A phenylalanine on a helix, flanked by charged side chains, is the landmark of this site on a DUF1858 domain-containing protein from a Candidatus Pacearchaeota archaeon. The binder is an antibody Fv, numbered sequentially along each chain. All structures and outcomes here come from computer prediction, and real binding may differ.

Target: MVGKLITKDTILMEAIEKYPGIAVVLTGYGLHCVGCHFSNMDTIKSGAKIHGLSDEEIEFMLKDVNKIALESVKNKKLDE

Starting design: VH: EVQLVESGGGLIQPGGSLRLSCAASGLTVSSYRMHWVRQAPGKGLEWVSVLDQGGDTQYADSVKGRFTISRNNSKNTLYLQMNSLRAEDTAIYYCAREKPFALDSWGQGTLVTVSS VL: DIQMTQSPSSVSASVGDRVTITCRASQGFIHRSAWYQQKPGKAPQLLIYAADYLQSGVPPRFSGSGSGTDFTLTITSLQPEDFASYYCQQGLYNFGLTFGGGTKVEIK

In silico complex, binder last:
């Protein structure tokens, strides 16, 4: 519920569209997508595997991605 | 038990070339991001290069164009080819395995001395 | 490039003291951070990875905390064997790494 807005099975492009700030985090973990073409069906897991991340590394990345996504939601609430 | 053993260091004149080797046991070098890190006498750690599982490489700006990281999977060995050596390349060179996102295994290092 | 500031550059402390070493990075993610110990004449050894995870065999008096850009190593009860240099690490793009400048811990 709280703390996991994005999972390894979340569609990568949908997550970036909903939480644009996570694109910076993904780049920081080696997902350099400027020259890459993601399928619209790629998940966080499949996109990360293409770039050589292990399952354990994906879980660490997801913690940071979710921190940014949750801060985005929290900041929107504070503006209300 | 993971072991990384560097070799190939020595005394070389400026402009010379040297190849360092890092023989690994207890891990498969092609399964991990593998790094070279150096330390000049009395100084801190300086990252040099990485070779990832897919064969992609990155280098510190100070060595780009002069150093080449590579591996031989059948020998389970990582290499650092160093060309156009300069006095500022004098350091202990360590190889290290990345897992996860940190260098959890280090060799004991091999000394490279470039005397002007 | 990541700009890294590690402080202090040295500290002189007594056995039993609490020692805190700080790193500030211009960018970074806490789970790509790490702390290393290096004793004279030896290779560095990993202490803390991925924020606050202790590497196997590291005593629990060592701990890590902080954010992706500001993170600390704490020794809660300094022992004689903790005389060493300490380095922080941050990683970013392309899996390159950056190390802090180091902190020399001297035991009084």
């Amino acid at each position: 519920m709280v703390g996991k807005l994005i999972t390894k099975d979340t569609i990568l492009m949908e997550a970036i569209e909903k939480y644009p700030g996570i694109a910076v985090v993904l780049t920081g973990y080696g997902l350099h997508c400027v020259g890459c073409h993601f399928s619209n069906m790629d998940t966080i897991k499949s996109g990360a595997k293409i770039h050589g991340l292990s399952d354990e590394e994906i879980e660490f990345m997801l913690k940071d991605v979710n921190k940014i996504a949750l801060e985005s939601v929290k900041n929107k609430k504070l503006d209300e | 038990e993971v072991q990384l053993v560097e070799s190939g260091g020595g005394l070389i004149q400026p402009g010379g070339s040297l190849r360092l080797s890092c023989a690994a046991s207890g891990l498969t070098v092609s399964s991990y991001r593998m790094h070279w890190v150096r330390q000049a006498p009395g100084k801190g750690l300086e990252w040099v290069s990485v070779l990832d599982q897919g064969g992609d490489t990155q280098y510190a700006d100070s060595v780009k164009g002069r150093f080449t990281i590579s591996r031989n999977n059948s020998k389970n060995t990582l290499y650092l080819q160093m060309n156009s050596l300069r006095a500022e390349d004098t350091a202990i060179y360590y190889c290290a395995r990345e897992k996860p996102f940190a260098l959890d295994s280090w060799g004991q290092g091999t000394l490279v001395t470039v005397s002007s | 490039d990541i700009q890294m500031t590690q402080s202090p550059s040295s500290v002189s402390a007594s056995v039993g003291d609490r020692v805190t070493i700080t790193c500030r990075a211009s960018q970074g993610f806490i789970h790509r951070s790490a702390w290393y110990q290096q004793k004279p004449g030896k290779a560095p050894q990993l202490l803390i990875y991925a924020a606050d995870y202790l590497q196997s065999g590291v005593p629990p008096r060592f701990s890590g905390s902080g954010s992706g850009t500001d993170f600390t190593l704490t020794i809660t009860s300094l022992q004689p064997e903790d005389f060493a240099s300490y380095y922080c690490q941050q990683g970013l793009y392309n899996f390159g790494l950056t190390f802090g400048g180091g902190t020399k811990v001297e035991i009084k």

The starting design is the current lead as the trials begin.

Trial 1. Does changing light-chain Phe29 to Ile, in CDR-L1, tighten binding?

Prediction: No, binding is weaker. The phenylalanine rests against target Val25, Gly28 and Tyr29, and a branched side chain may cover that shallow surface less well. The variant has no reliable placement, so its contacts are unknown.

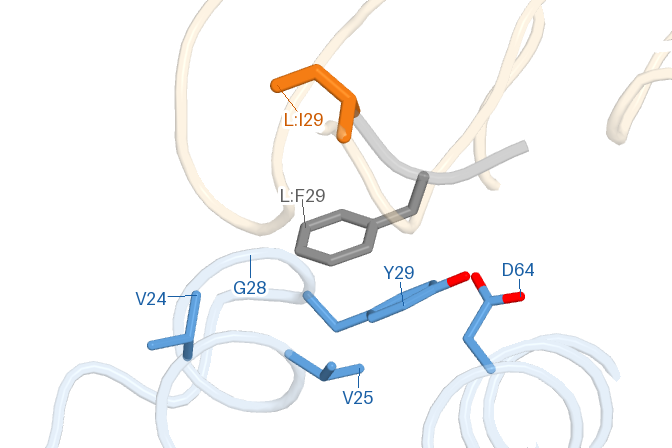
Light-chain Phe29 to Ile, overlaid on the earlier pose near target Val25, Gly28 and Tyr29, with the old side chain gray, the new orange and the target blue. Only one of the repeated predictions is pictured each time, with dashes for its possible hydrogen bonds; only those that persist from model to model count as bonds in the text.

Trial 2. Is heavy-chain Pro100 to Asn, in CDR-H3, expected to keep, gain or lose binding?

Prediction: A large gain is likely. Proline lies against target Glu56 and Phe60 but cannot donate a hydrogen bond. Asparagine keeps those contacts and hydrogen-bonds to Glu56 and, through its backbone, to target Glu57, plausibly suiting this acidic patch. The backbone of light-chain Ile30 and His31 also gains bonds to target Asp64. This variant becomes the current lead.

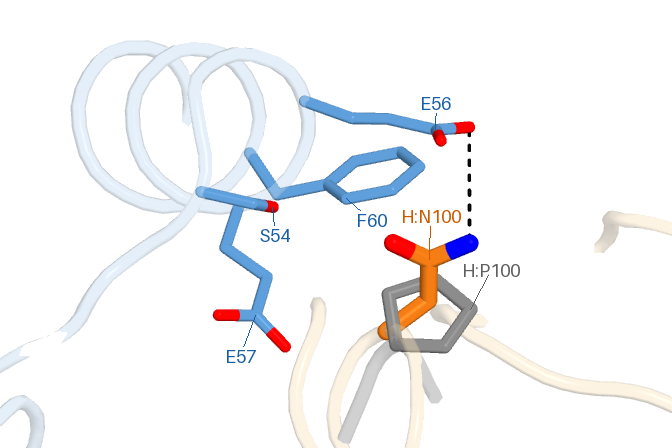
Heavy-chain Pro100 to Asn beside target Glu56, Glu57 and Phe60.

Trial 3. Do heavy-chain Asn100 to Gln and Phe101 to Tyr, with light-chain Asn94 to Tyr in CDR-L3, make a better binder?

Prediction: No, a far worse one. Gln lengthens the hydrogen-bonding side chain at 100, while Tyr101 adds a hydroxyl where Phe nestles among target Tyr29, Leu53, Glu57 and Phe60. Tyr94 replaces an amide bonded to target His32. No dependable pose emerges, and any of these could be responsible.

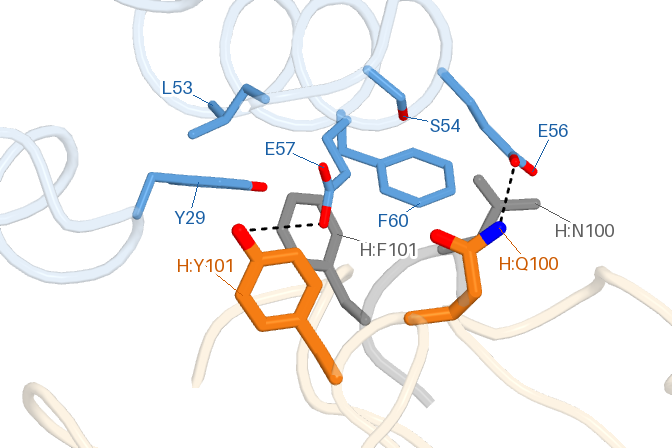
Heavy-chain Asn100 to Gln and Phe101 to Tyr near target Tyr29, Leu53, Glu57 and Phe60.

Trial 4. Is binding lost with light-chain Ala50 to Lys, in CDR-L2, and Leu92 to Phe, in CDR-L3?

Prediction: Yes, it declines sharply. Ala50 sits against target Phe60, where a long, charged side chain may not fit, whereas Leu92 only grazes target Gly28. The variant's placement is uncertain, and neither substitution is tested alone.

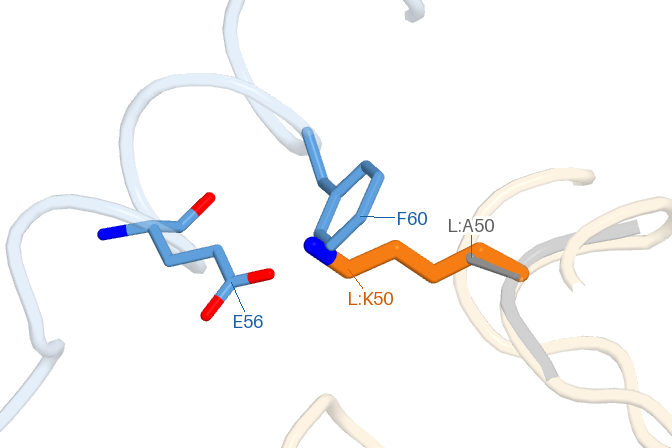
Light-chain Ala50 to Lys, overlaid on the earlier pose near target Glu56 and Phe60.

Trial 5. Do light-chain Phe29 to Lys and Phe95 to Gln undermine what the current lead does well?

Prediction: Yes, severely. Both rings touch target Tyr29, and Phe95, in CDR-L3, also meets target Gly30 and Leu53. Polar replacements probably sacrifice this nonpolar contact, though the variant yields no trustworthy pose to inspect.

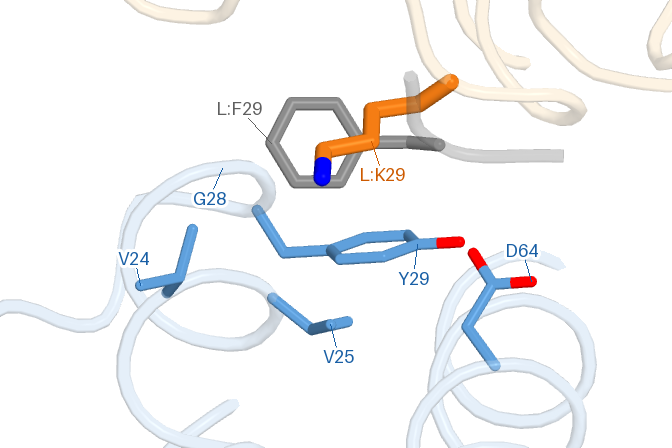
Light-chain Phe29 to Lys near target Val25, Gly28 and Tyr29.

Trial 6. Does light-chain His31 to Arg, in CDR-L1, bind more tightly?

Prediction: No, binding is essentially unchanged. Histidine hydrogen-bonds to target Asp64 and the backbone of target Phe60. Arginine still touches Phe60 but loses those bonds and brings positive charge near target Lys63. New contacts from light-chain Leu92 and Tyr93 to target Gly28 may compensate. The current lead stays.

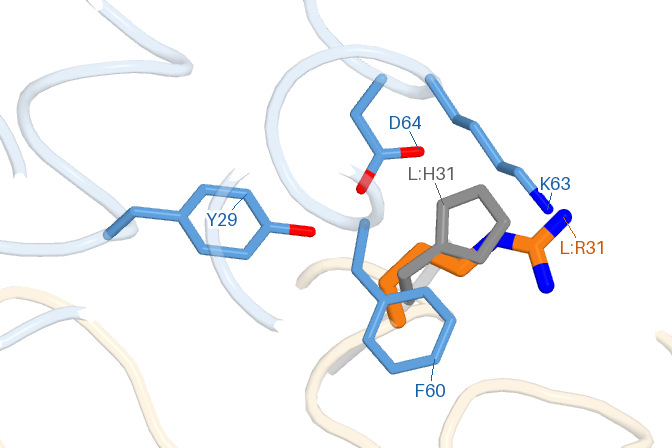
Light-chain His31 to Arg beside target Phe60, Lys63 and Asp64.

Trial 7. Should light-chain Asn94 to Lys keep, gain or lose binding?

Prediction: It is likely to keep it. Asparagine hydrogen-bonds to target His32 and, backbone to backbone, to target Thr27. Lysine merely brushes that area, so these bonds appear dispensable. The substitution is not carried forward.

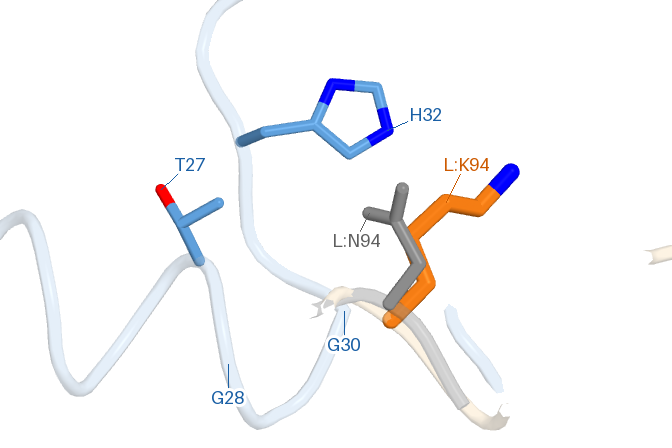
Light-chain Asn94 to Lys near target Thr27, Gly28, Gly30 and His32.

Trial 8. Is light-chain Phe29 to Lys, on its own, the better binder?

Prediction: No, it is far worse, with no reliable pose. This substitution alone is enough for a loss like that in trial 5. A flexible, charged chain is presumably a poor substitute for a flat ring over target Val25, Gly28 and Tyr29.

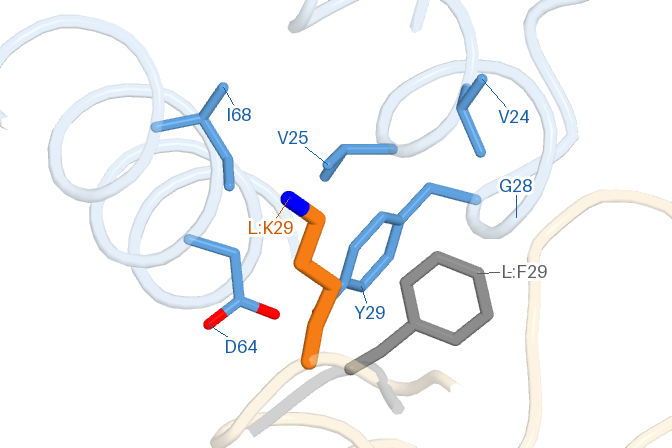
Light-chain Phe29 to Lys, overlaid on the earlier pose near target Val25, Gly28 and Tyr29.

Trial 9. Is binding lost with heavy-chain Arg33 to Val, in CDR-H1, and light-chain Phe29 to Asn?

Prediction: Yes, it declines. The salt bridge from Arg33 to target Glu57 disappears, and Asn29 only skims target Gly28 and Tyr29. The binder settles differently, with Val33 against target Lys67. Either substitution could drive the loss.

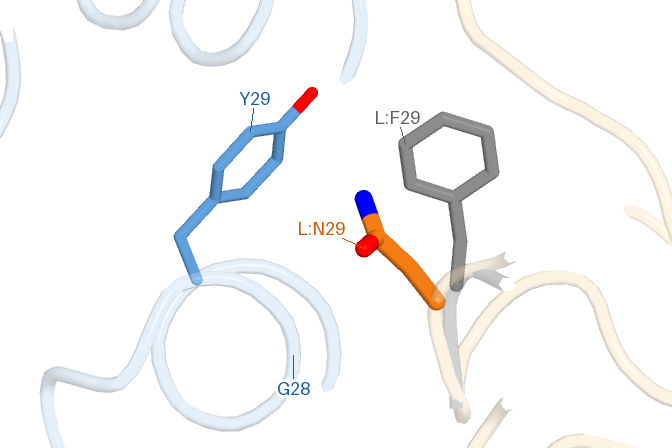
Light-chain Phe29 to Asn near target Gly28 and Tyr29, with the old binder overlaid on the new pose.

Trial 10. Do light-chain Phe29 to Arg, Arg32 to Thr and Phe95 to Leu undermine the current lead?

Prediction: Yes, badly. All the original side chains touch target Tyr29, and Arg32, in CDR-L1, also hydrogen-bonds to the backbone of target Gly28. Changing them together may dismantle that cluster, but no credible pose is available to show how.

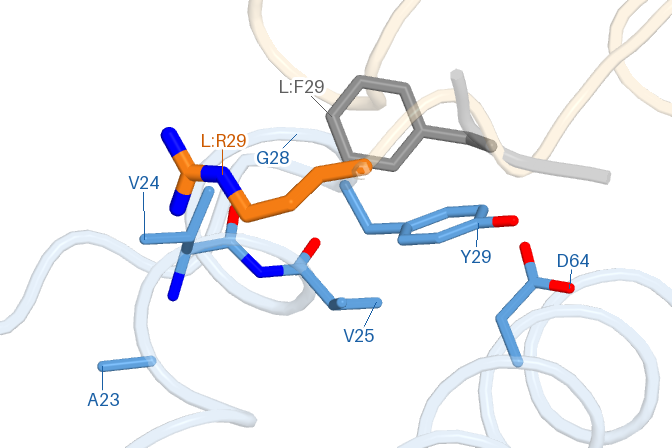
Light-chain Phe29 to Arg, overlaid on the earlier pose near target Val25, Gly28 and Tyr29.

Trial 11. Does light-chain Arg32 to Val alone tighten binding?

Prediction: No, binding is much weaker. Valine still touches target Tyr29 but cannot make arginine's hydrogen bond to the target Gly28 backbone. Light-chain Phe29 also loses contact with Gly28, and light-chain Phe95 with target Tyr29, suggesting that the long, polar arginine helps seat its neighbours.

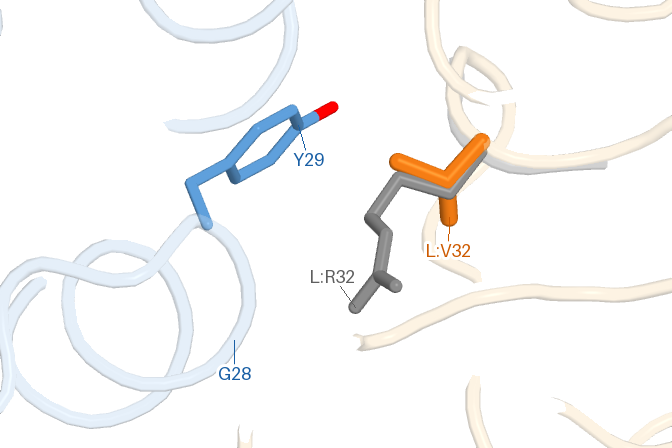
Light-chain Arg32 to Val beside target Gly28 and Tyr29.

Trial 12. Are heavy-chain Arg33 to Gly and light-chain Phe29 to Trp expected to keep, gain or lose binding?

Prediction: They are likely to lose it. Glycine gives up the salt bridge to target Glu57. The larger Trp ring reaches target Val24, Val25, Asp64 and Ile68 but leaves target Gly28 and Tyr29. The two effects cannot be separated.

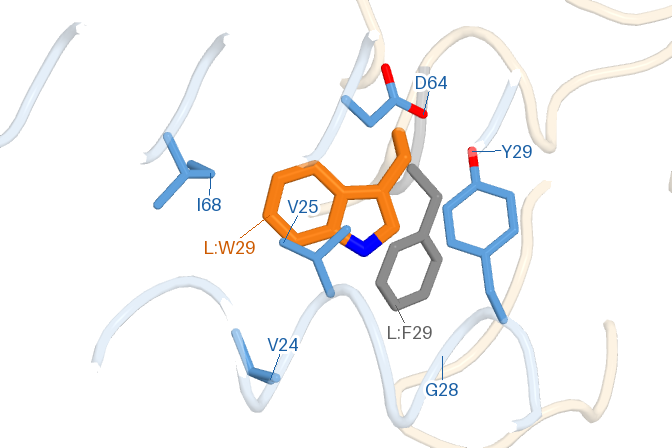
Light-chain Phe29 to Trp among target Val24, Val25, Asp64 and Ile68.

Trial 13. Do light-chain Ile30 to Leu, in CDR-L1, and Tyr93 to Gly, in CDR-L3, make a better binder?

Prediction: Yes, a better one. Gly93 trades tyrosine's contacts with target Val24 and Thr27 for a backbone-to-backbone hydrogen bond with target Gly28, perhaps letting the loop sit closer. Leu30 loses Ile's backbone bond to target Asp64 and its contact with target Lys67. With contacts lost elsewhere too, the gain is only partly explained. Both substitutions enter the current lead.

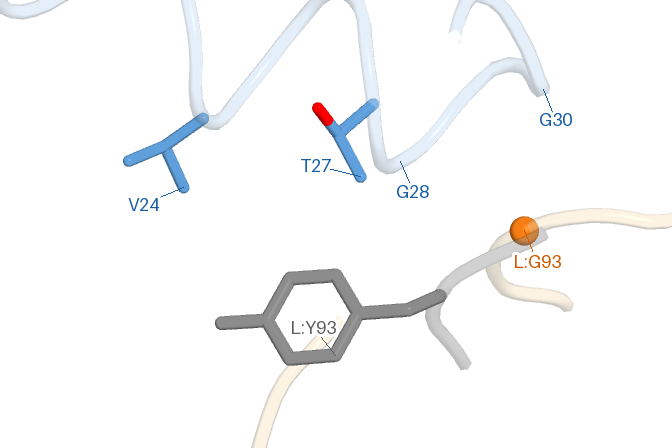
Light-chain Tyr93 to Gly near target Val24, Thr27 and Gly28.

Trial 14. Is binding lost with heavy-chain Gln53 to Asn and Gly54 to Ile, in CDR-H2, plus light-chain Leu92 to Phe?

Prediction: No, it is gained. Asn53 keeps the hydrogen bond to the target Gly52 backbone and now sits snugly against that residue. Ile54 reaches target His51, where glycine had no lasting contact. Phe92, like Leu, covers target Gly28, and its acceptance here points toward Lys50 as the trouble in trial 4. Added surface contact may explain the gain, and all three substitutions are carried forward.

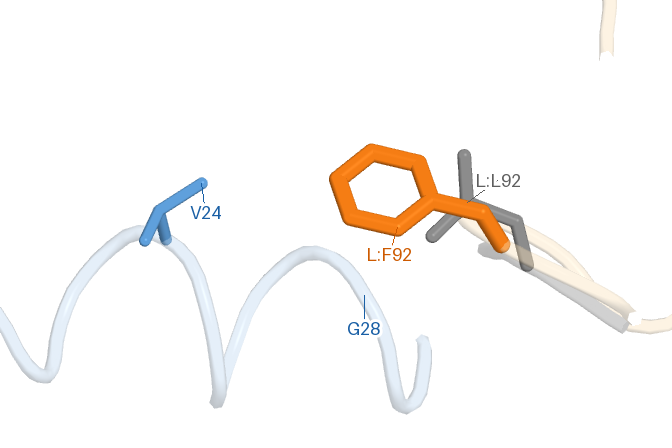
Light-chain Leu92 to Phe beside target Val24 and Gly28.

Trial 15. Do light-chain Phe29 to Ile and His31 to Ile undermine the current lead?

Prediction: Yes, they weaken it. Phe29 now spans target Val24, Val25, Gly28, Tyr29 and Asp64, of which Ile reaches only Val24. Ile31 touches target Tyr29 and Asp64 but lacks histidine's hydrogen bonds to Asp64. Trial 1 suggests that losing the phenylalanine contributes.

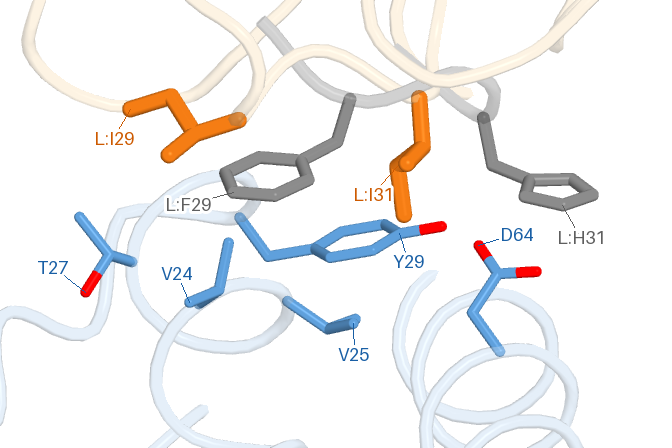
Light-chain Phe29 to Ile and His31 to Ile near target Val24, Tyr29 and Asp64, with the old binder overlaid on the new pose.

The best design overall comes from trial 14. It carries heavy-chain Asn53, Ile54 and Asn100 with light-chain Leu30, Phe92 and Gly93. It is predicted to bind far better than the starting design, with moderate confidence in the interface.

Final design: VH: EVQLVESGGGLIQPGGSLRLSCAASGLTVSSYRMHWVRQAPGKGLEWVSVLDNIGDTQYADSVKGRFTISRNNSKNTLYLQMNSLRAEDTAIYYCAREKNFALDSWGQGTLVTVSS VL: DIQMTQSPSSVSASVGDRVTITCRASQGFLHRSAWYQQKPGKAPQLLIYAADYLQSGVPPRFSGSGSGTDFTLTITSLQPEDFASYYCQQGFGNFGLTFGGGTKVEIK

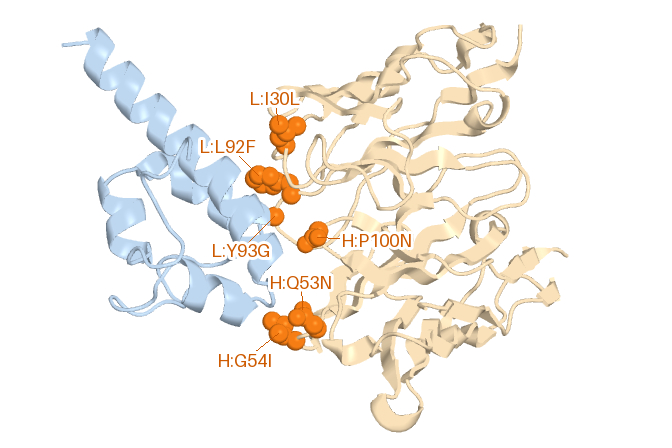
The final complex, with the target pale blue, the binder pale orange and side chains that differ from the start as orange spheres.

Around target Val25, Gly28 and Tyr29, the predictions favor Phe at light-chain 29 and Arg at light-chain 32, which bonds to the Gly28 backbone. Beside target Glu56, Glu57 and Phe60, they favor Asn over Pro at heavy-chain 100, the clearest single gain.

Support that is seen only in combined substitutions is less certain. It points to Arg at heavy-chain 33 for target Glu57, Phe at heavy-chain 101 and light-chain 95 around target Leu53, and a small light-chain 50 against target Phe60. It also points to Gly at light-chain 93 near target Gly28, and to Asn and Ile at heavy-chain 53 and 54 along target His51 and Gly52.

Light-chain 31 tolerates Arg, and light-chain 94 tolerates Lys. The substitutions most clearly disfavored are Ile or Lys at light-chain 29 and Val at light-chain 32.